The starting design is an 84-residue minibinder directed at a gamma-butyrobetaine hydroxylase-like N-terminal domain-containing protein from Verrucomicrobiota.

Target sequence: MTPVLQPSTIQKIGPELAIAWNDGVETYLPLEFLRRHCPCAACGGEPDVMGHVVRPPVSYNEKSFDLAGWQGVGGYAIQPKWGDGHSTGIFSYKYLRRLTEFVP

Starting design: QTYTVTDDDFGITVTATLDGDIFKITVDDDGDVFTAEVDKKYIKENKINFIRLRRKDGKMAANLILYFDGKNFEVLFFEHHPLQ

A model of the two together, with the target as the first chain:
Amino acid sequence: MTPVLQPSTIQKIGPELAIAWNDGVETYLPLEFLRRHCPCAACGGEPDVMGHVVRPPVSYNEKSFDLAGWQGVGGYAIQPKWGDGHSTGIFSYKYLRRLTEFVP
Amino acid sequence: QTYTVTDDDFGITVTATLDGDIFKITVDDDGDVFTAEVDKKYIKENKINFIRLRRKDGKMAANLILYFDGKNFEVLFFEHHPLQ
């Protein structure tokens, strides 16, 4: 039986979000990568009336990659707060853990 | 072939049925049902997959993120929103 995946610690270290997980693994997500993979509708796009997803261009500024903070959601996710005021993304722990596999 | 996953964090059940070359994907969000049909070539094994779904009345859409390991699906994200 595998315990439910949860972070033991989350901290911002330089340009990365560092997470120590309850299975003993440590992961590091570049903040720009994290922001560019925000799952919210504004970042991921919306379907048009024909069912096609139209992703509007996302405008980033110098504060878009500054992580100002985060808060826990339901014991399964965090909601980051970015320096440009963006805070609509909810990153589940499963999503965060999978994302680390795709950091270039 | 049919895959079913229930995710307690997002409170949804996802069913994906492969019918020929098409995955027919249904999300049941506590009685709200969202569907999509996706050519199987766009569902990548060992990758994160983004799927856009619609409710039958055309008033709501949903974004679903799944991981597929070749045997099972894992829900990474689900959010619904009104269509504009």

The binder meets the target mainly through its strands. Its Ile48, Ile65, Tyr67 and Leu76 lie against the target's helical stretch from Lys94 to Phe102, where its Asp7 and Glu74 form salt bridges with Lys94 and Arg98, respectively. Binder Asp9 and Phe10 rest on target Tyr76, while binder Arg52, Arg54, Phe77 and His81 face the target segment from Pro39 to Val53. All structures and binding outcomes here are predicted rather than measured. Each round modifies the reference, the best design so far, which is initially the starting design.

## Round 1: D9L, R54N, E74P

Comparing D9L, R54N and E74P with the reference, the predicted advantage goes to the reference. There, binder Asp9 contacts target Tyr76, Arg54 hydrogen-bonds to the target's Asp48 backbone, and Glu74 pairs with target Arg98. The variant cannot be placed reliably. Proline removes a charge and may distort the strand, but its effect is not isolated.

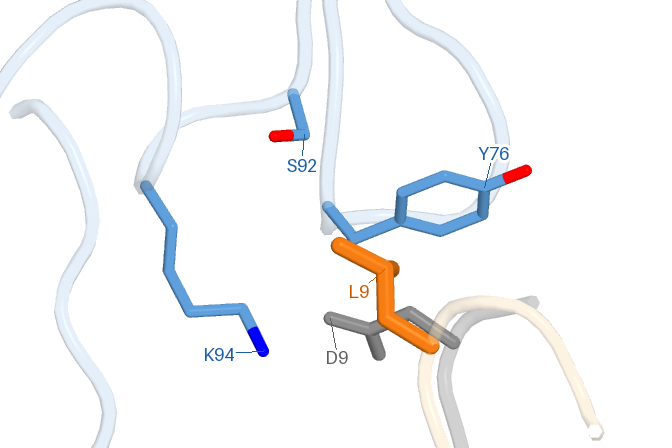
D9L overlaid on the reference pose, with the old side chain gray, the new one orange, and target Tyr76, Ser92 and Lys94 blue. The close-ups each come from a single predicted structure, whose polar contacts are dashed; the text goes by what most predictions agree on, which may be fewer bonds.

## Round 2: D7A, I48V

Following D7A and I48V, the binder is expected to bind far less tightly, and its position becomes uncertain. Alanine cannot keep the salt bridge to target Lys94, and valine offers less nonpolar surface to target Tyr95, Arg98, Leu99 and Phe102. Either loss could be responsible.

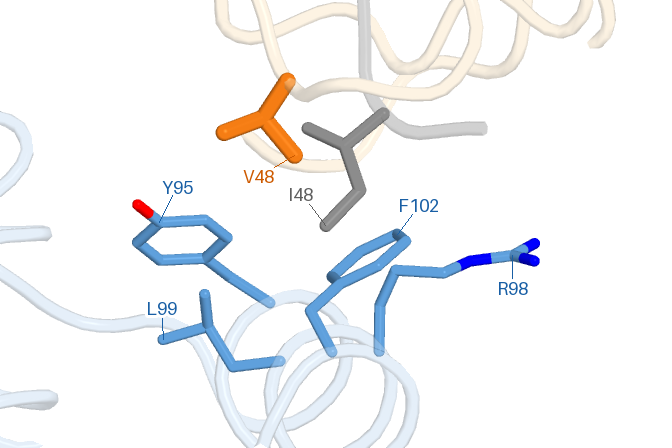
I48V beside target Tyr95, Arg98, Leu99 and Phe102.

## Round 3: K47L, Y67F, F77W

No clear effect on affinity is expected from K47L, Y67F and F77W, so they are not kept. Binder Leu47 and Phe67 settle against target Phe102, and position 77 trades target Pro39 for Tyr76, Ile90 and Ser92. Target Lys94 gains a salt bridge from binder Asp9 but loses a backbone hydrogen bond from Val75. Gains and losses may cancel.

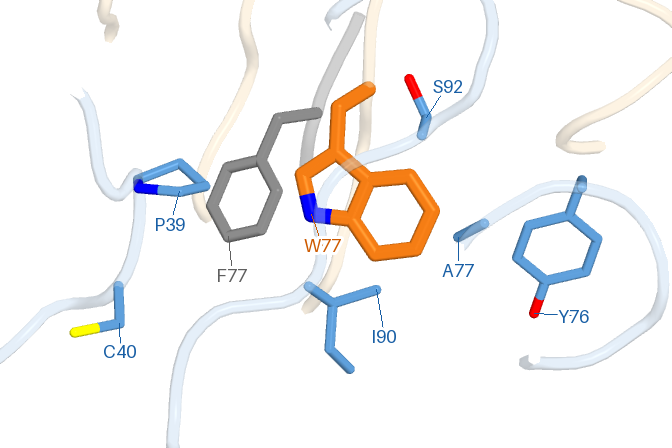
F77W among target Pro39, Tyr76, Ile90 and Ser92.

## Round 4: L83F

L83F appears inconsequential for predicted binding and is set aside. Leu83, in the binder's terminal loop, lies against target Pro47, whereas phenylalanine finds no lasting partner. Binder Tyr42 meanwhile picks up target His52, so the lost contact may be either minor or compensated.

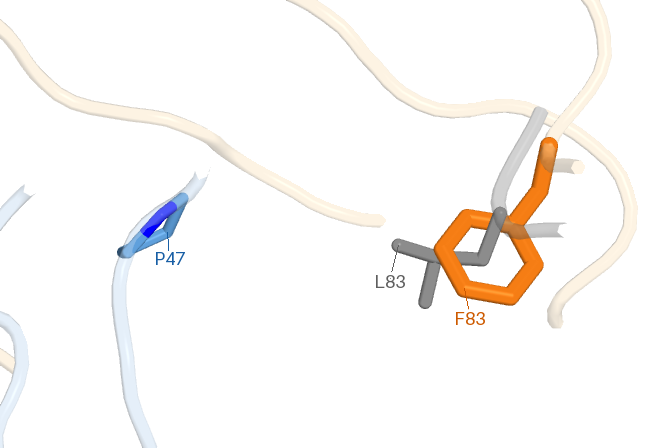
L83F with target Pro47.

## Round 5: N63Y

Between N63Y and the reference, computed binding favors the reference. Binder Asn63, on a strand, only grazes target Ala41 and Gly45, and the tyrosine variant has no dependable placement. The larger ring may be hard to accommodate among the present neighboring side chains.

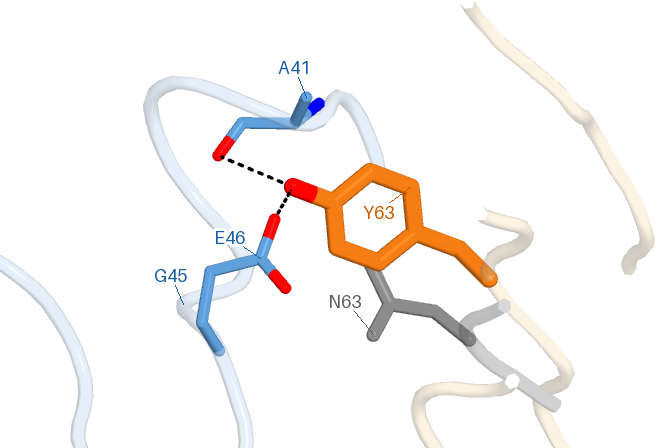
N63Y near target Ala41, Gly45 and Glu46.

## Round 6: F10I

After F10I, the binder is predicted to hold the target less tightly. Its loop residue Phe10 rests on target Tyr76 and Ser92, while isoleucine engages neither steadily. Binder Asp9 also leaves Tyr76, and Val75 loses its hydrogen bond to target Lys94. These losses probably outweigh a new contact between binder Phe50 and target Pro39.

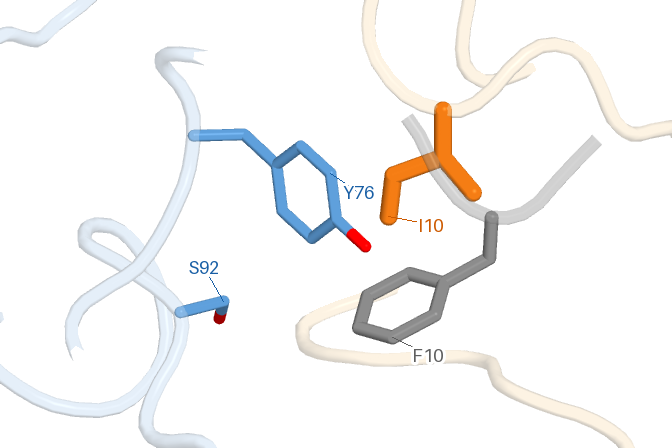
F10I with target Tyr76 and Ser92.

## Round 7: I48F

The modelled effect of I48F on affinity is detrimental. Binder Ile48 nestles among Tyr95, Arg98, Leu99 and Phe102 on the target helix, and with phenylalanine no trustworthy pose emerges. Both residues are hydrophobic, which suggests that size and shape matter here.

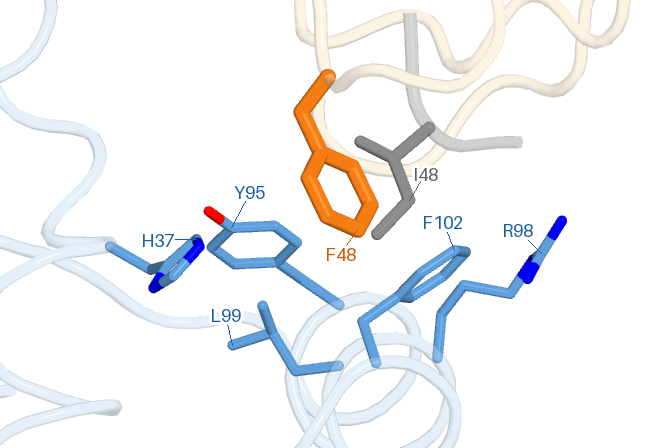
I48F among target His37, Tyr95, Arg98, Leu99 and Phe102.

## Round 8: D7A, D9S, Y67L

D7A, D9S and Y67L together appear strongly detrimental to predicted binding. The original residues meet target Lys94, Tyr76 and Arg98, respectively, and the variant's contacts are unresolved. D7A also features in the large decline of round 2, which implicates its salt bridge without isolating it.

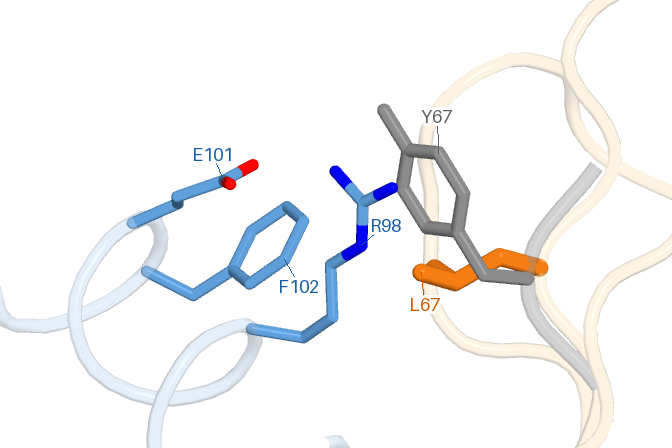
Y67L overlaid on the reference pose, with target Arg98, Glu101 and Phe102.

## Round 9: D9M, Y67Q, H81F

Against D9M, Y67Q and H81F, the reference has a large predicted advantage. Its residues at these positions touch target Tyr76, Arg98 and Glu46, respectively, while the variant lacks a credible pose. Glutamine removes a flat ring suited to lying along arginine, although any of the replacements could contribute.

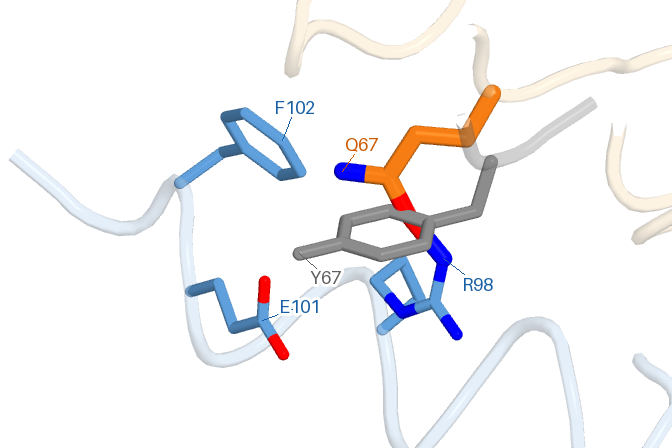
Y67Q beside target Arg98, Glu101 and Phe102.

## Round 10: Y67F, E74F

With Y67F and E74F, the binder is expected to bind much more weakly, and its placement is unclear. In the reference, Tyr67 leans on target Arg98, and Glu74 pairs with that arginine while touching target Lys94. Since Y67F is tolerated within round 3, losing the acid beside these basic residues is the likelier cause.

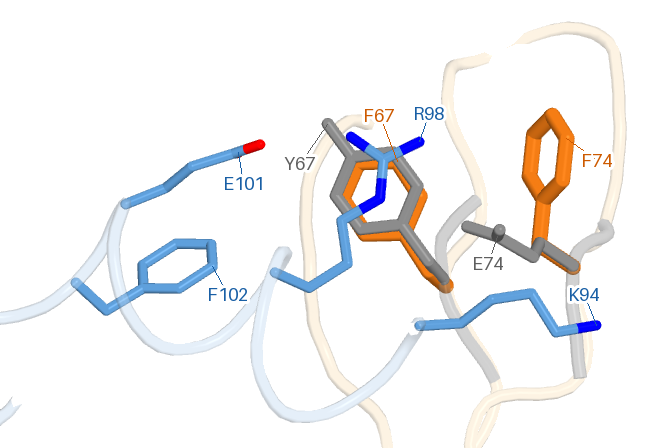
Y67F and E74F overlaid on the reference pose, with target Lys94, Arg98, Glu101 and Phe102.

## Round 11: D9S

The predicted effect of D9S on affinity is strongly beneficial, and this variant becomes the reference. Binder Asp9 lies against target Tyr76, whereas Ser9 only brushes target Val4 and Lys94. The binder shifts: its Asp39 forms a backbone-to-backbone hydrogen bond with target Met50, its Tyr42 reaches target His52, and its Phe50 replaces Phe77 against target Pro39. Serine's own contacts do not explain the gain, but a small, neutral loop residue may permit better seating.

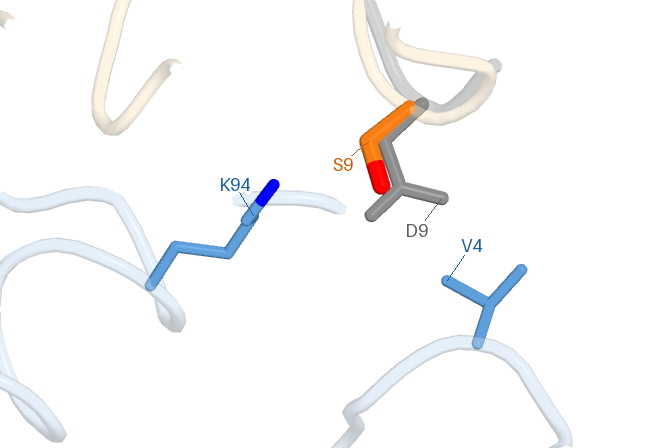
D9S with target Val4 and Lys94, the earlier binder overlaid on the new pose.

## Round 12: D39L, R52A

D39L with R52A appears detrimental to modelled binding. Binder Arg52 now forms a salt bridge with target Glu46 and touches Pro47, and alanine retains only the proline contact. Binder position 39 also loses its backbone hydrogen bond to target Met50. Either missing polar interaction could account for the decline.

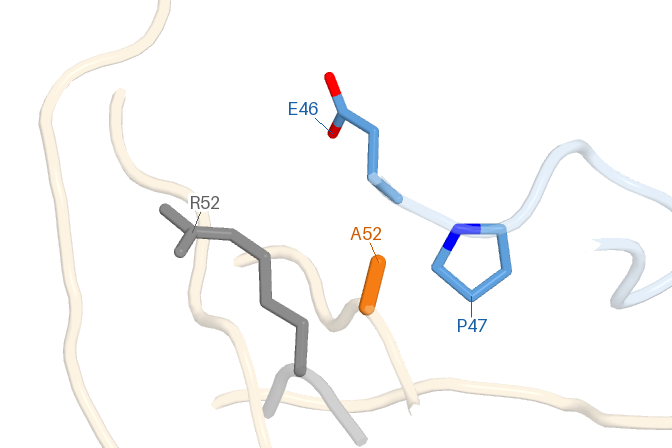
R52A beside target Glu46 and Pro47.

## Round 13: I48Y, F50M

Comparing I48Y and F50M with the reference, predicted binding heavily favors the reference. Binder Ile48 sits on the target helix and Phe50 spans target Pro39 and Tyr95, but the variant cannot be positioned with confidence. As in round 7, an aromatic ring may fit poorly at position 48, though F50M may share responsibility.

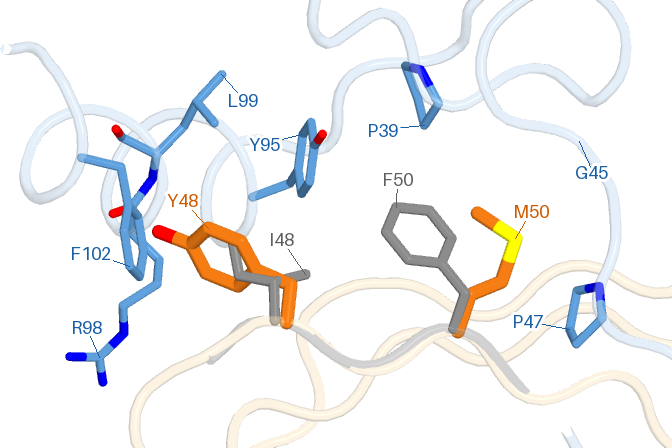
I48Y and F50M overlaid on the reference pose, with target Pro39, Tyr95, Arg98, Leu99 and Phe102.

## Round 14: N63W

Following N63W, the binder is predicted to bind far less tightly. Its Asn63 has no persistent partner, while tryptophan reaches target Gly44, Gly45 and Val53. However, target Lys94 loses its contact with binder Glu74 and its hydrogen bond with Val75. Accommodating the ring in this setting seems to disturb the interface elsewhere.

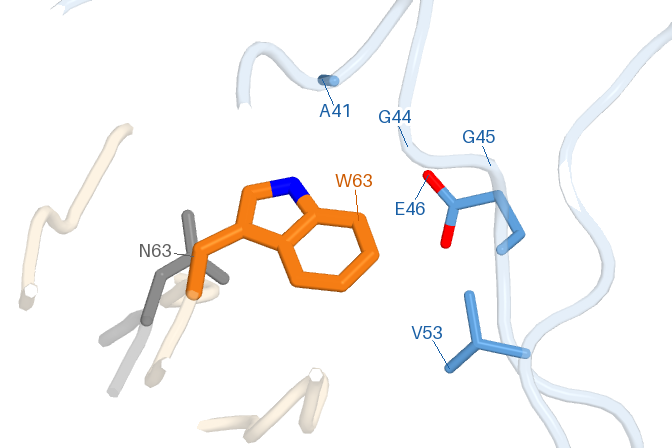
N63W among target Ala41, Gly44, Gly45, Glu46 and Val53.

## Round 15: R52N, N63W, F77H

The computed effect of R52N, N63W and F77H on affinity is beneficial, and all three enter the reference. The binder shifts, and Asn52 lies against target Pro47 and Val53 without the former salt bridge. Trp63 hydrogen-bonds to the target's Pro39 backbone and covers Ala41 and Gly44. Where Phe77 simply touches target Ile90, His77 hydrogen-bonds to the backbones of Pro39 and Ile90. Shortening binder residue 52 may make room for tryptophan, but the gain belongs to the combination.

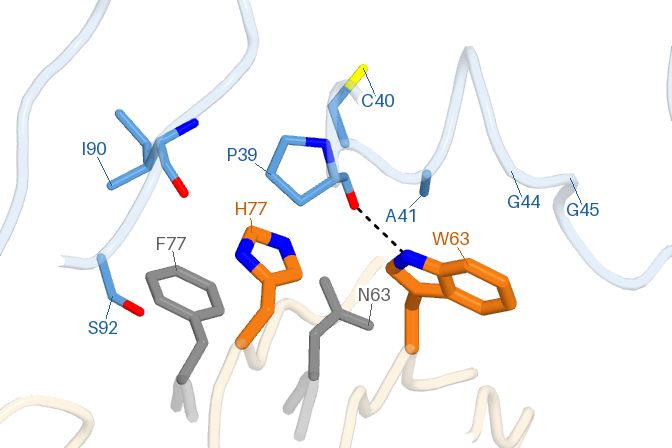
F77H and N63W with target Pro39, Ala41, Gly44 and Ile90.

## Round 16: F10V, H81V

F10V with H81V appears beneficial to predicted binding, and both are carried forward. Binder Val10 keeps the contact with target Tyr76 but gives up Ser92. Binder Val81 sits against target Glu46, which histidine only skims. That closer fit may supply the gain, although neither replacement is tested alone.

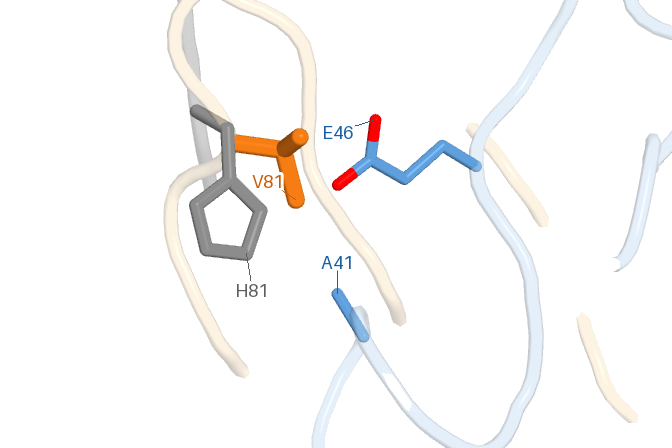
H81V beside target Ala41 and Glu46.

## Round 17: W63Q, H77F

Against W63Q and H77F, the reference holds a large advantage in modelled binding. Binder Gln63 scarcely reaches target Pro39 and Gly45, and Phe77 lies against target Tyr76, Ile90 and Ser92 in a shifted pose. Both positions lose their hydrogen bonds to the target backbone, which new nonpolar contacts apparently cannot replace.

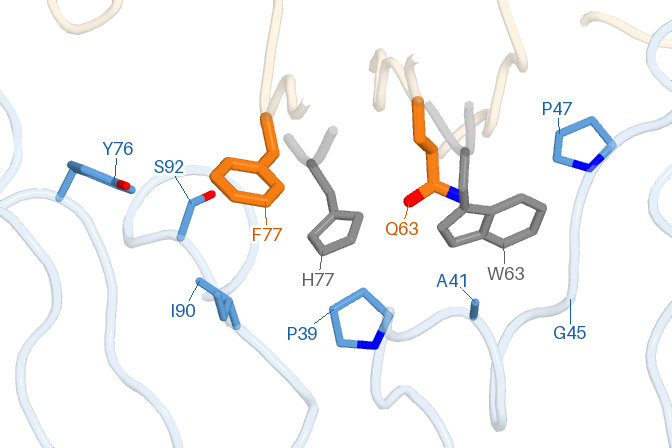
H77F and W63Q with target Pro39, Gly45, Tyr76, Ile90 and Ser92.

## Round 18: N52R

After N52R, the binder is expected to bind much less tightly. Its compact Asn52 fits against target Pro47 and Val53, and restoring arginine leaves no reliable pose. Together with round 14, this suggests that binder Arg52 and Trp63 compete for space.

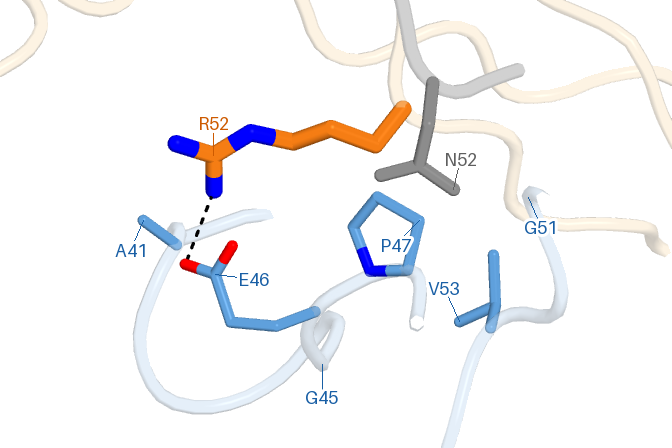
N52R near target Glu46, Pro47 and Val53.

## Round 19: R54L, W63L, E79F

The predicted effect of R54L, W63L and E79F on affinity is strongly detrimental. The original residues hydrogen-bond to the target backbone at Asp48, Pro39 and Ala41, respectively. None of the new side chains can do so, which plausibly explains why the variant has no well-defined placement.

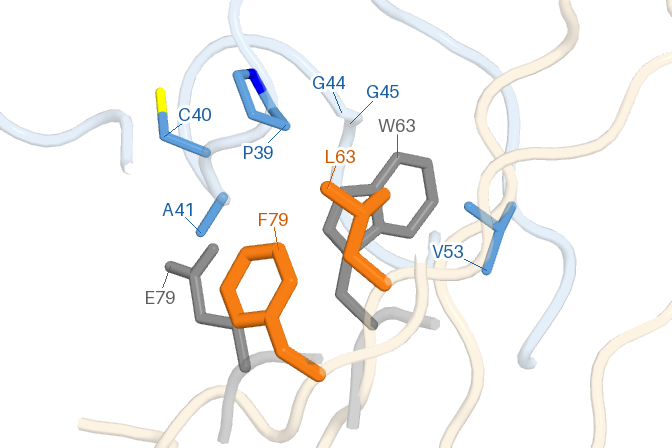
W63L and E79F with target Pro39, Cys40, Ala41 and Gly44.

## What the target wants from a binder

The best design overall is that of round 16, carrying D9S, F10V, R52N, N63W, F77H and H81V. It is predicted to bind far better than the starting design, with a confidently modelled interface.

Final design: QTYTVTDDSVGITVTATLDGDIFKITVDDDGDVFTAEVDKKYIKENKINFINLRRKDGKMAAWLILYFDGKNFEVLHFEHVPLQ

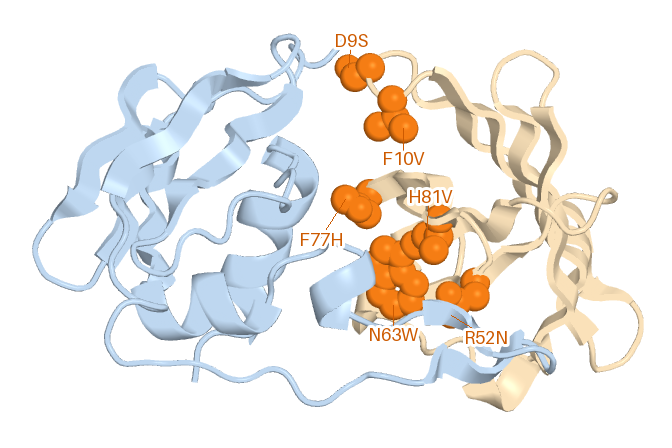
The final complex, with the target pale blue, the binder pale orange, and side chains that differ from the start as orange spheres.

Along the target helix, the predictions favor nonpolar contact flanked by acids. Binder Ile48 and Leu76 cover target Tyr95 and its neighbors, and Leu76 adds a backbone hydrogen bond to target Ser92. An aromatic ring at binder position 67 lies along target Arg98, while binder Asp7 and Glu74 pair with target Lys94 and Arg98.

Around target Pro39 to Asp48, and at Ile90, they favor side chains that hydrogen-bond to exposed backbone: binder Arg54, Trp63, His77 and Glu79. Trp63 is favored only in the company of the compact Asn52 and His77. Beside target Tyr76, a small, neutral serine suits binder position 9, and valine at 10 is favored jointly with valine at 81, which meets target Glu46.

The predictions disfavor aromatic residues at binder position 48, Arg52 alongside a bulky residue at 63, and combinations that remove the acids at 7 or 74 or strip away the hydrogen bonds to the target backbone.